Researcher: What surface does this minibinder cover?

Modeller: A largely helical face of a DUF1311 domain-containing protein from Shewanellaceae, where aromatic and methionine side chains lie among charged ones. The structures and binding effects discussed here are all predicted rather than measured.

Researcher: The target sequence is: MIKYIVFITCFISLTVQADEIFCDKASNTFQMNQCTKQDMVAADAQLEQYLGKAKQKYQKETNVLAALVHAQKVWVNYRKAQCDAIYEKWSGGTLSGVIYGKCMARLTRERTHSVWEDYLTYMDSTPALLPEPK

The starting binder is: MSITEKLKEALELVKKHSKDPEIVKSFAEDLENFLAGRPVKFYAFLLISALEQAASELEEDPEKREAARKLREAAEALEEWIKS

Computed backbone of the complex, before any changes:
Amino acid sequence: MIKYIVFITCFISLTVQADEIFCDKASNTFQMNQCTKQDMVAADAQLEQYLGKAKQKYQKETNVLAALVHAQKVWVNYRKAQCDAIYEKWSGGTLSGVIYGKCMARLTRERTHSVWEDYLTYMDSTPALLPEPK
Amino acid sequence: MSITEKLKEALELVKKHSKDPEIVKSFAEDLENFLAGRPVKFYAFLLISALEQAASELEEDPEKREAARKLREAAEALEEWIKS
């Protein structure tokens, strides 16, 4: 009686783990700033994706689209002002750039969530057009 | 020299002397974004950190200490620009 046992080895991609390991091991100011850059670039790309979807949903409702575009312009100025204020609070430290970049990324993720909630969900049980952003 | 001219000179020194391809790549990308003006202060911080890291690398070689000095001068000018 021959029993066939198939062991499927789950290989974890080293490229994904390498990125996580790099930021977990950031030990100097340059490396910490590069990790902050990764975080901000990802947050910005996510916001652009969710904004793009919202603009597409409302493309035929010209007053809604115009108001969304205006609100986004004002929000960009708010993000700068708020992160400038946090920088002034922390000014003079070697991690000022990391603090500034983390402020930028945090506010950008919060904006993405607001865009999702306000434009990409429905009042009933209809599924949202995109997943709730993290 | 203007801050832009200092940063462009710094890029050429980094390309010529640095052995770290990630510093070369990241500095070039961040300078392009800084010159495009969005978001300028964020990219200024990235450039400062790269300039200081590259200067520390180059200071280990006596033949590259003048290049390292210019990288540190560019970082200082950029710090003053941020405060202005």

The first trial makes binder mutations F42P and I82V. In helix 3, F42 contacts target K37, M40, Y100 and G101; in helix 4, I82 meets target Y87. What happens?

Modeller: Predicted affinity is about unchanged, so the start remains the incumbent, our best design so far. V82 has no stable contact, but P42 touches target M40, Y100 and M104, and binder Y43 reaches M40, perhaps compensating.

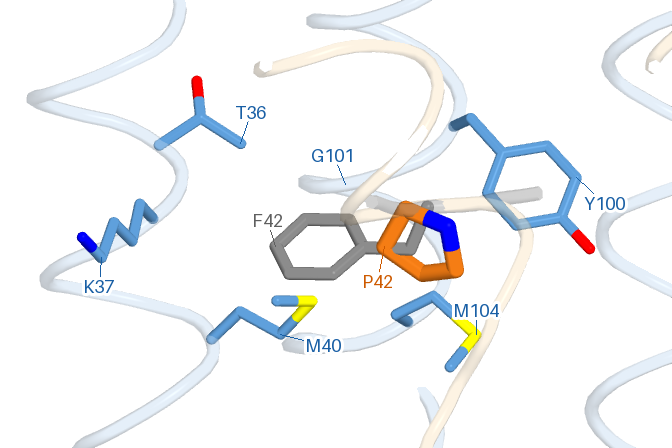
F42P near target M40, Y100 and M104, with the old side chain gray, the new orange and target residues blue. Here and below, any dashes link polar atoms that lie close in one sampled model; the discussion ignores those that don't recur across predictions.

Researcher: What about F42H with D30A, which removes a helix 2 salt bridge to target K37?

Modeller: Predicted affinity decreases sharply, and the binder cannot be placed reliably. Losing the charge pair or making the ring more polar could be responsible.

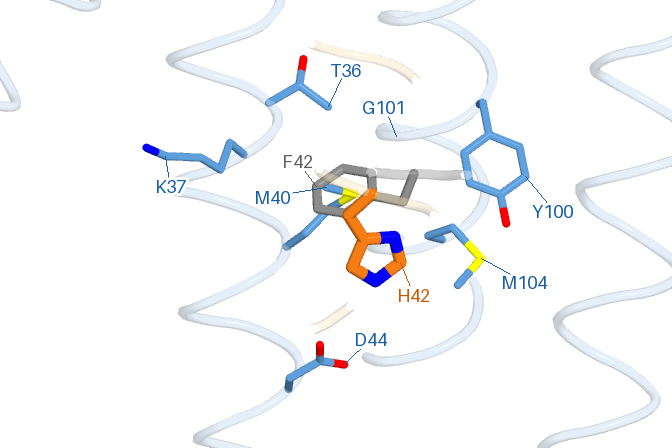
F42H beside target K37, M40, Y100 and G101.

Researcher: And S26Q with S49G? In helix 2, S26 grazes target F30, Q34 and K37; in helix 3, S49 rests against target N33.

Modeller: This is a poorer predicted binder. Q26 contacts target Q34 and hydrogen-bonds to K37, but G49 only brushes target F30 and N33. Glycine may cost both packing and helix stability.

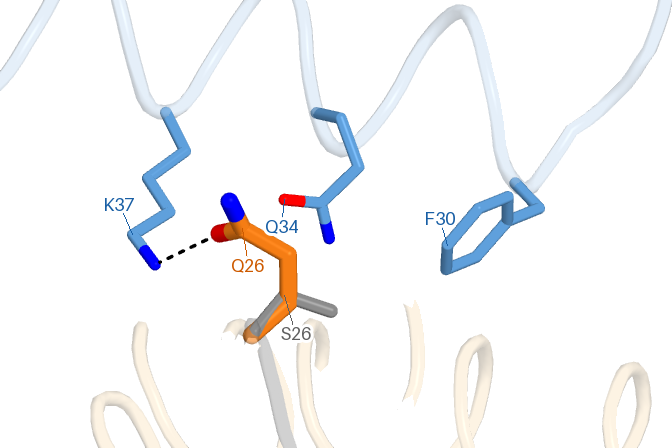
S26Q beside target F30, Q34 and K37.

Researcher: Next come F45Y and I82Q. F45, in helix 3, lies against target Y87, S96, G97 and Y100, sharing Y87 with binder I82.

Modeller: The calculation strongly disfavors the pair and gives no dependable arrangement. Both mutations add polarity around target Y87, which may prefer nonpolar partners.

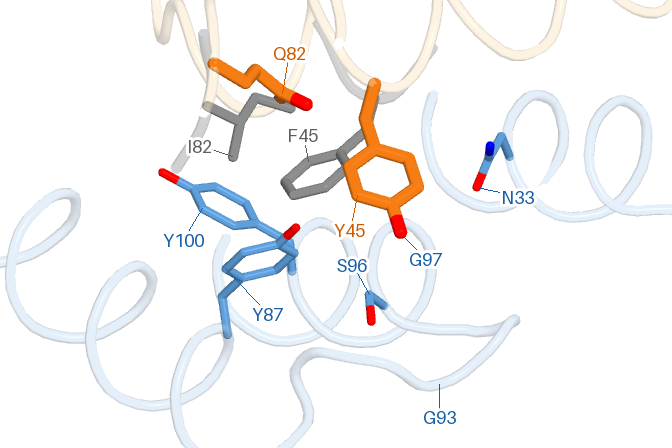
F45Y and I82Q near target Y87, S96, G97 and Y100.

Researcher: How do L46Q and S49V fare? Both original helix 3 residues touch target N33, and L46 also meets target K37.

Modeller: Predicted affinity decreases. Q46 hydrogen-bonds to target N33 and keeps K37, V49 contacts target T29, F30 and N33, and binder S26 gains hydrogen bonds. However, binder A50 leaves target F30, and the new bonds may not repay the cost of burying polar groups.

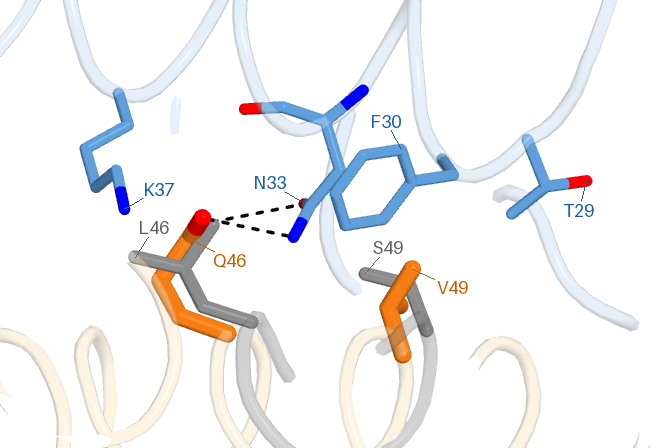
L46Q and S49V beside target T29, F30, N33 and K37.

Researcher: Suppose D30L replaces the partner of target K37, while F45N replaces the ring against target Y87 and Y100?

Modeller: That makes a far poorer predicted binder, with uncertain placement. Leucine cannot form the salt bridge, and small, polar asparagine probably covers the aromatic patch badly.

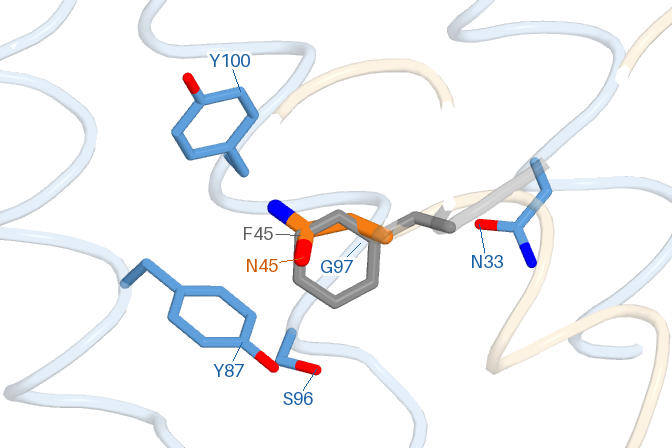
F45N near target Y87, S96, G97 and Y100.

Researcher: What of S49E and Q53E, where helix 3 meets target N33 and F30, respectively?

Modeller: They are disfavored by the calculation. E49 touches target T29 and N33, and E53 retains target F30, so contacts alone don't explain it. Partly burying unpaired charges may be the cost.

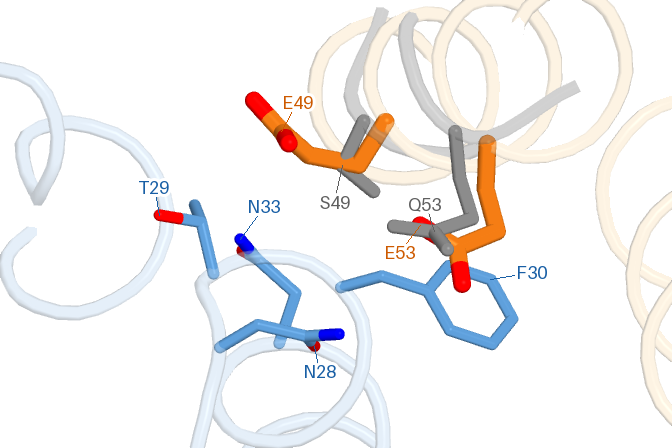
S49E and Q53E beside target N28, T29, F30 and N33.

Researcher: And Q53N with I82Y, changing the residues against target F30 and Y87?

Modeller: Predicted affinity decreases greatly, and no trustworthy complex emerges. Asparagine might be too short, or tyrosine too bulky.

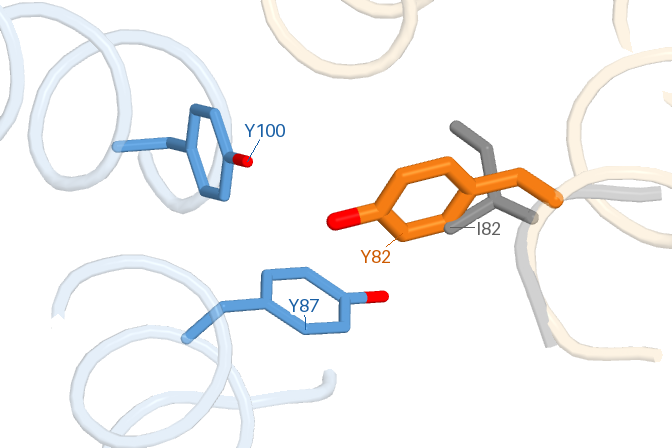
I82Y near target Y87 and Y100, with the variant laid onto the earlier design's pose.

Researcher: Another trial combines S26F, at the serine skimming target F30 and Q34, with F42Y, at the ring against target K37, M40, Y100 and G101.

Modeller: This is a better predicted binder and becomes the incumbent. F26 lies against target F30 and Q34, while Y42 keeps the ring's contacts and hydrogen-bonds to target K37's backbone. Binder D30 and S49 gain hydrogen bonds to target Q34 and N33, respectively. Fuller coverage of target F30 plausibly helps, though neither mutation is isolated.

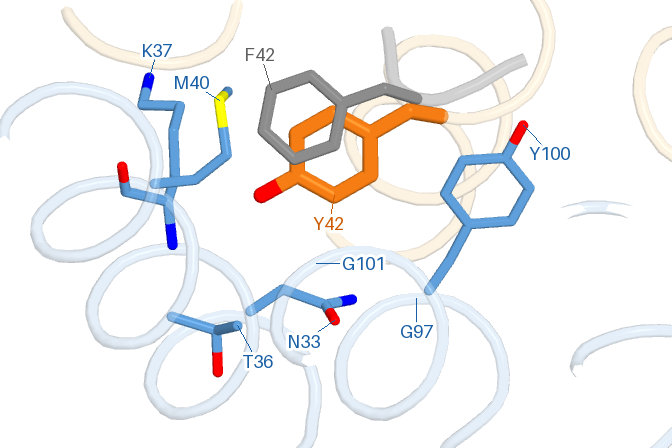
F42Y among target K37, M40, Y100 and G101.

Researcher: From there, what do D30F and K41L do? D30 bonds with target Q34 and K37; K41, in helix 3, pairs with target D84 and touches Y100.

Modeller: They are heavily disfavored by the calculation, leaving the binding geometry unresolved. Each removes a salt bridge, which hydrophobic bulk apparently cannot replace.

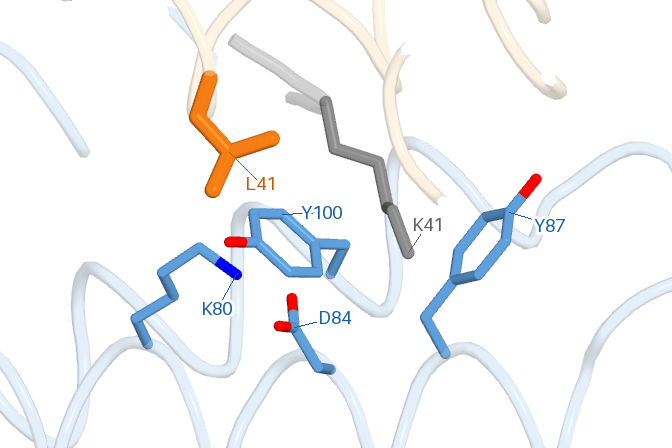
K41L near target K80, D84, Y87 and Y100.

Researcher: What about F26V, at the ring on target F30 and Q34, with K41F, at the partner of target D84?

Modeller: Predicted affinity decreases steeply, without a credible placement. Valine offers less reach and phenylalanine no charge; either could matter.

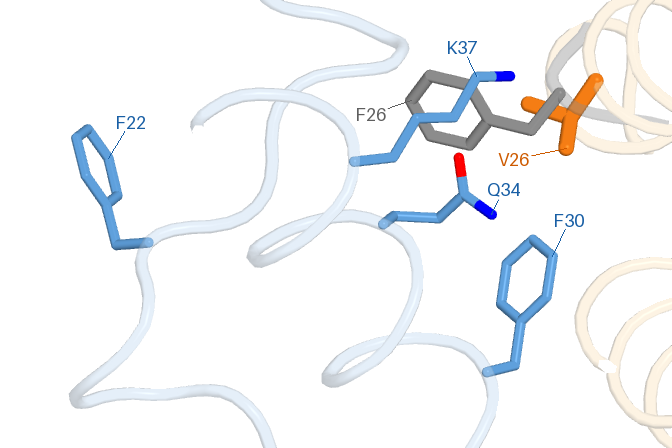
F26V beside target F22, F30, Q34 and K37.

Researcher: And Y42H with F45M, changing both binder rings that flank target Y100?

Modeller: The result is a much poorer predicted binder whose contacts cannot be trusted. Histidine at 42 again accompanies a large loss, but never appears alone, so its share is uncertain.

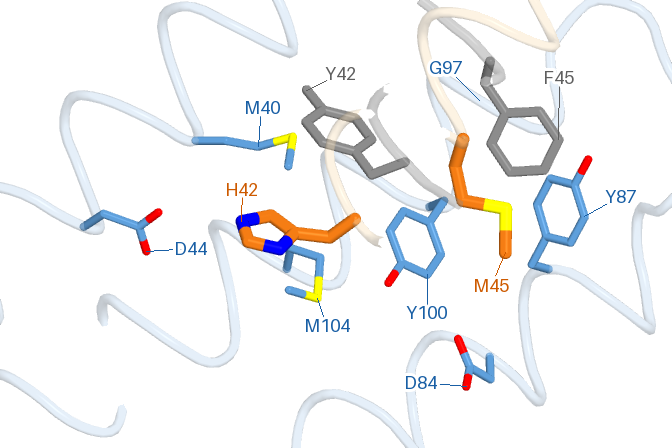
Y42H and F45M near target M40, Y87, Y100 and M104.

Researcher: Next are E22Q and F45I. E22, in helix 2, contacts target F22; F45 still covers target Y87, S96, G97 and Y100.

Modeller: Predicted affinity increases, and both mutations carry forward. Q22 only skims target F22 and F30, while I45 keeps target Y87 and Y100. Binder K41 switches its salt bridge from target D84 to E88 and reaches Y87. Compact, branched isoleucine may fit where tyrosine, asparagine and methionine do not, though removing E22's charge could also contribute.

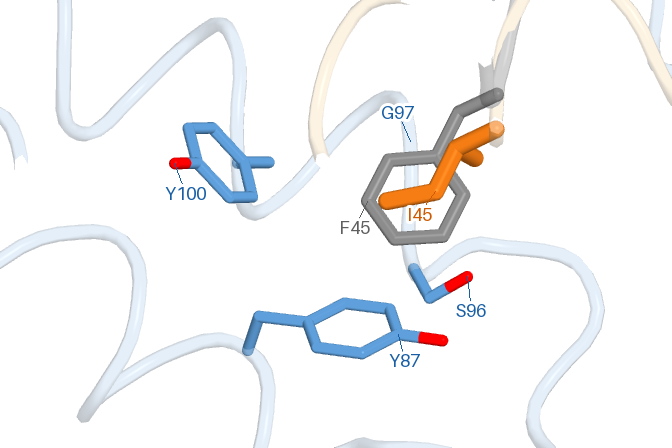
F45I beside target Y87, S96, G97 and Y100.

Researcher: What follows from P39E and Y42F? Loop residue P39 touches target M104, and Y42 now contacts target M40, Y100 and G101.

Modeller: The calculation favors this pair, making it the incumbent. E39 keeps target M104 and forms a salt bridge with R79. F42 contacts target K37, M40, Y100, G101 and M104, and binder K41 regains its bridge to target D84. Better charge pairing probably helps, and the tyrosine hydroxyl seems dispensable.

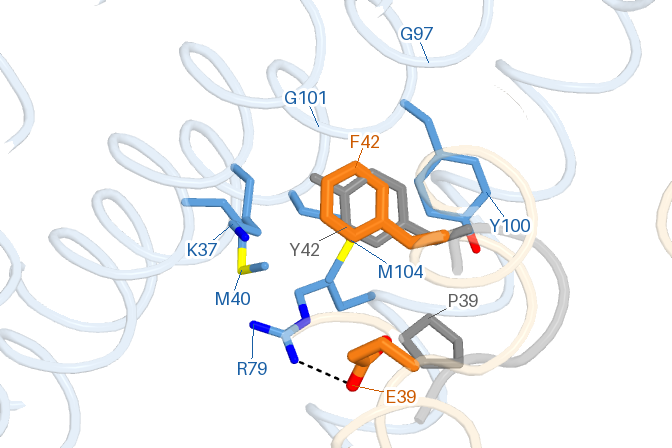
P39E and Y42F among target K37, M40, R79, Y100 and M104.

Researcher: How about F26L and L46A? F26 covers target F30 and Q34, while L46 meets target N33 and K37.

Modeller: This is a far poorer predicted binder. L26 retains only target Q34, A46 has no consistent contact, and binder E29 loses its salt bridge to target K37. The smaller side chains probably leave the interface underfilled.

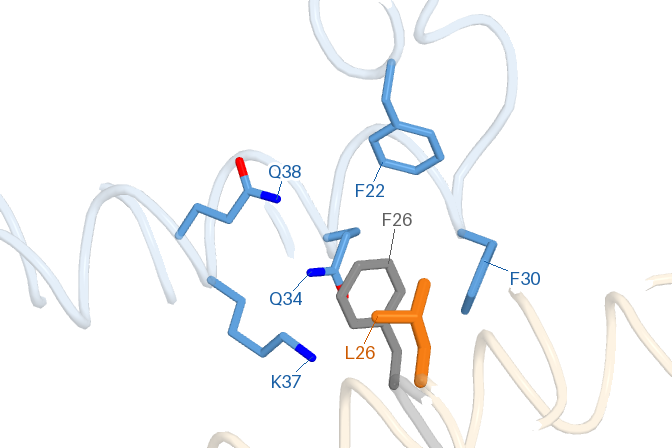
F26L near target F30, Q34 and K37.

Researcher: And E39R with K41D? These reverse the charges paired with target R79 and with target D84 and E88, respectively.

Modeller: Predicted affinity decreases greatly. R39 finds a salt bridge with target D44, and D41 with target K80. Yet they also sit near the like charges of target R79 and D84, respectively, and repulsion likely outweighs the new pairs.

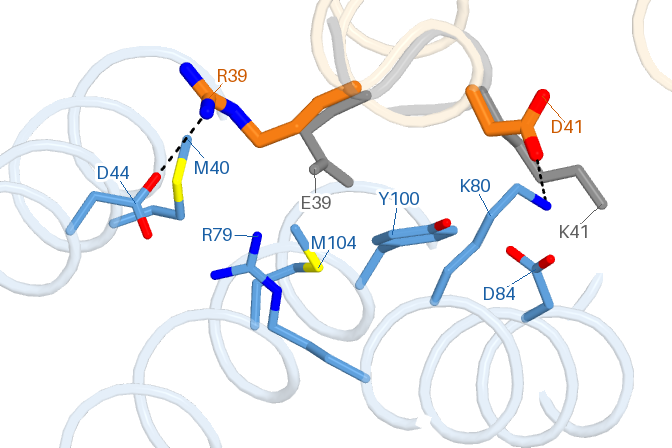
E39R and K41D beside target D44, R79, K80 and D84.

Researcher: Which design is best overall?

Modeller: The one carrying E22Q, S26F, P39E and F45I, with position 42 back to phenylalanine. It is a far better predicted binder than the start, with a confidently modelled interface.

Its sequence is: MSITEKLKEALELVKKHSKDPQIVKFFAEDLENFLAGREVKFYAILLISALEQAASELEEDPEKREAARKLREAAEALEEWIKS

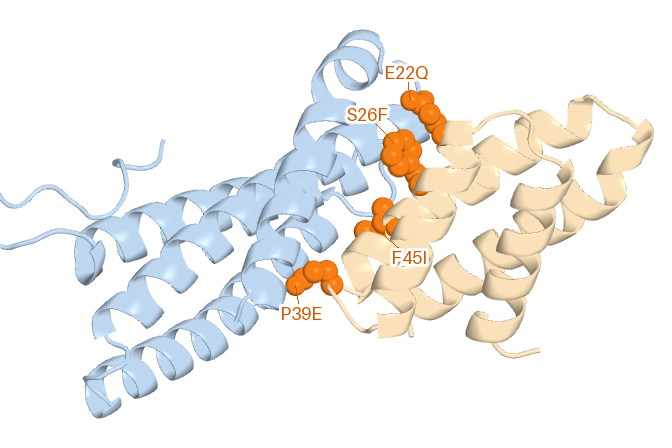
The final complex, with the target pale blue, the binder pale orange and side chains differing from the start as orange spheres.

Researcher: So what does this target want from a binder?

Modeller: The predictions favor a nonpolar center edged by matched charges. On the binder, that means phenylalanine at 26 against target F30, phenylalanine or tyrosine at 42 against target M40 and Y100, isoleucine or phenylalanine at 45 against target Y87, and leucine at 46 against target N33 and K37. Around these, binder E29 and D30 pair with target K37, binder E39 with target R79, and binder K41 with target D84 and E88. Neutral binder S49 and Q53 hydrogen-bond to target N33 and N28.

The calculations disfavor designs that remove or reverse the binder's charges at 30, 39 and 41, shrink 26 and 46, put histidine at 42, add polarity at 45 and 82, or place acids at 49 and 53. Because the mutations come in pairs, each single-position preference remains an inference.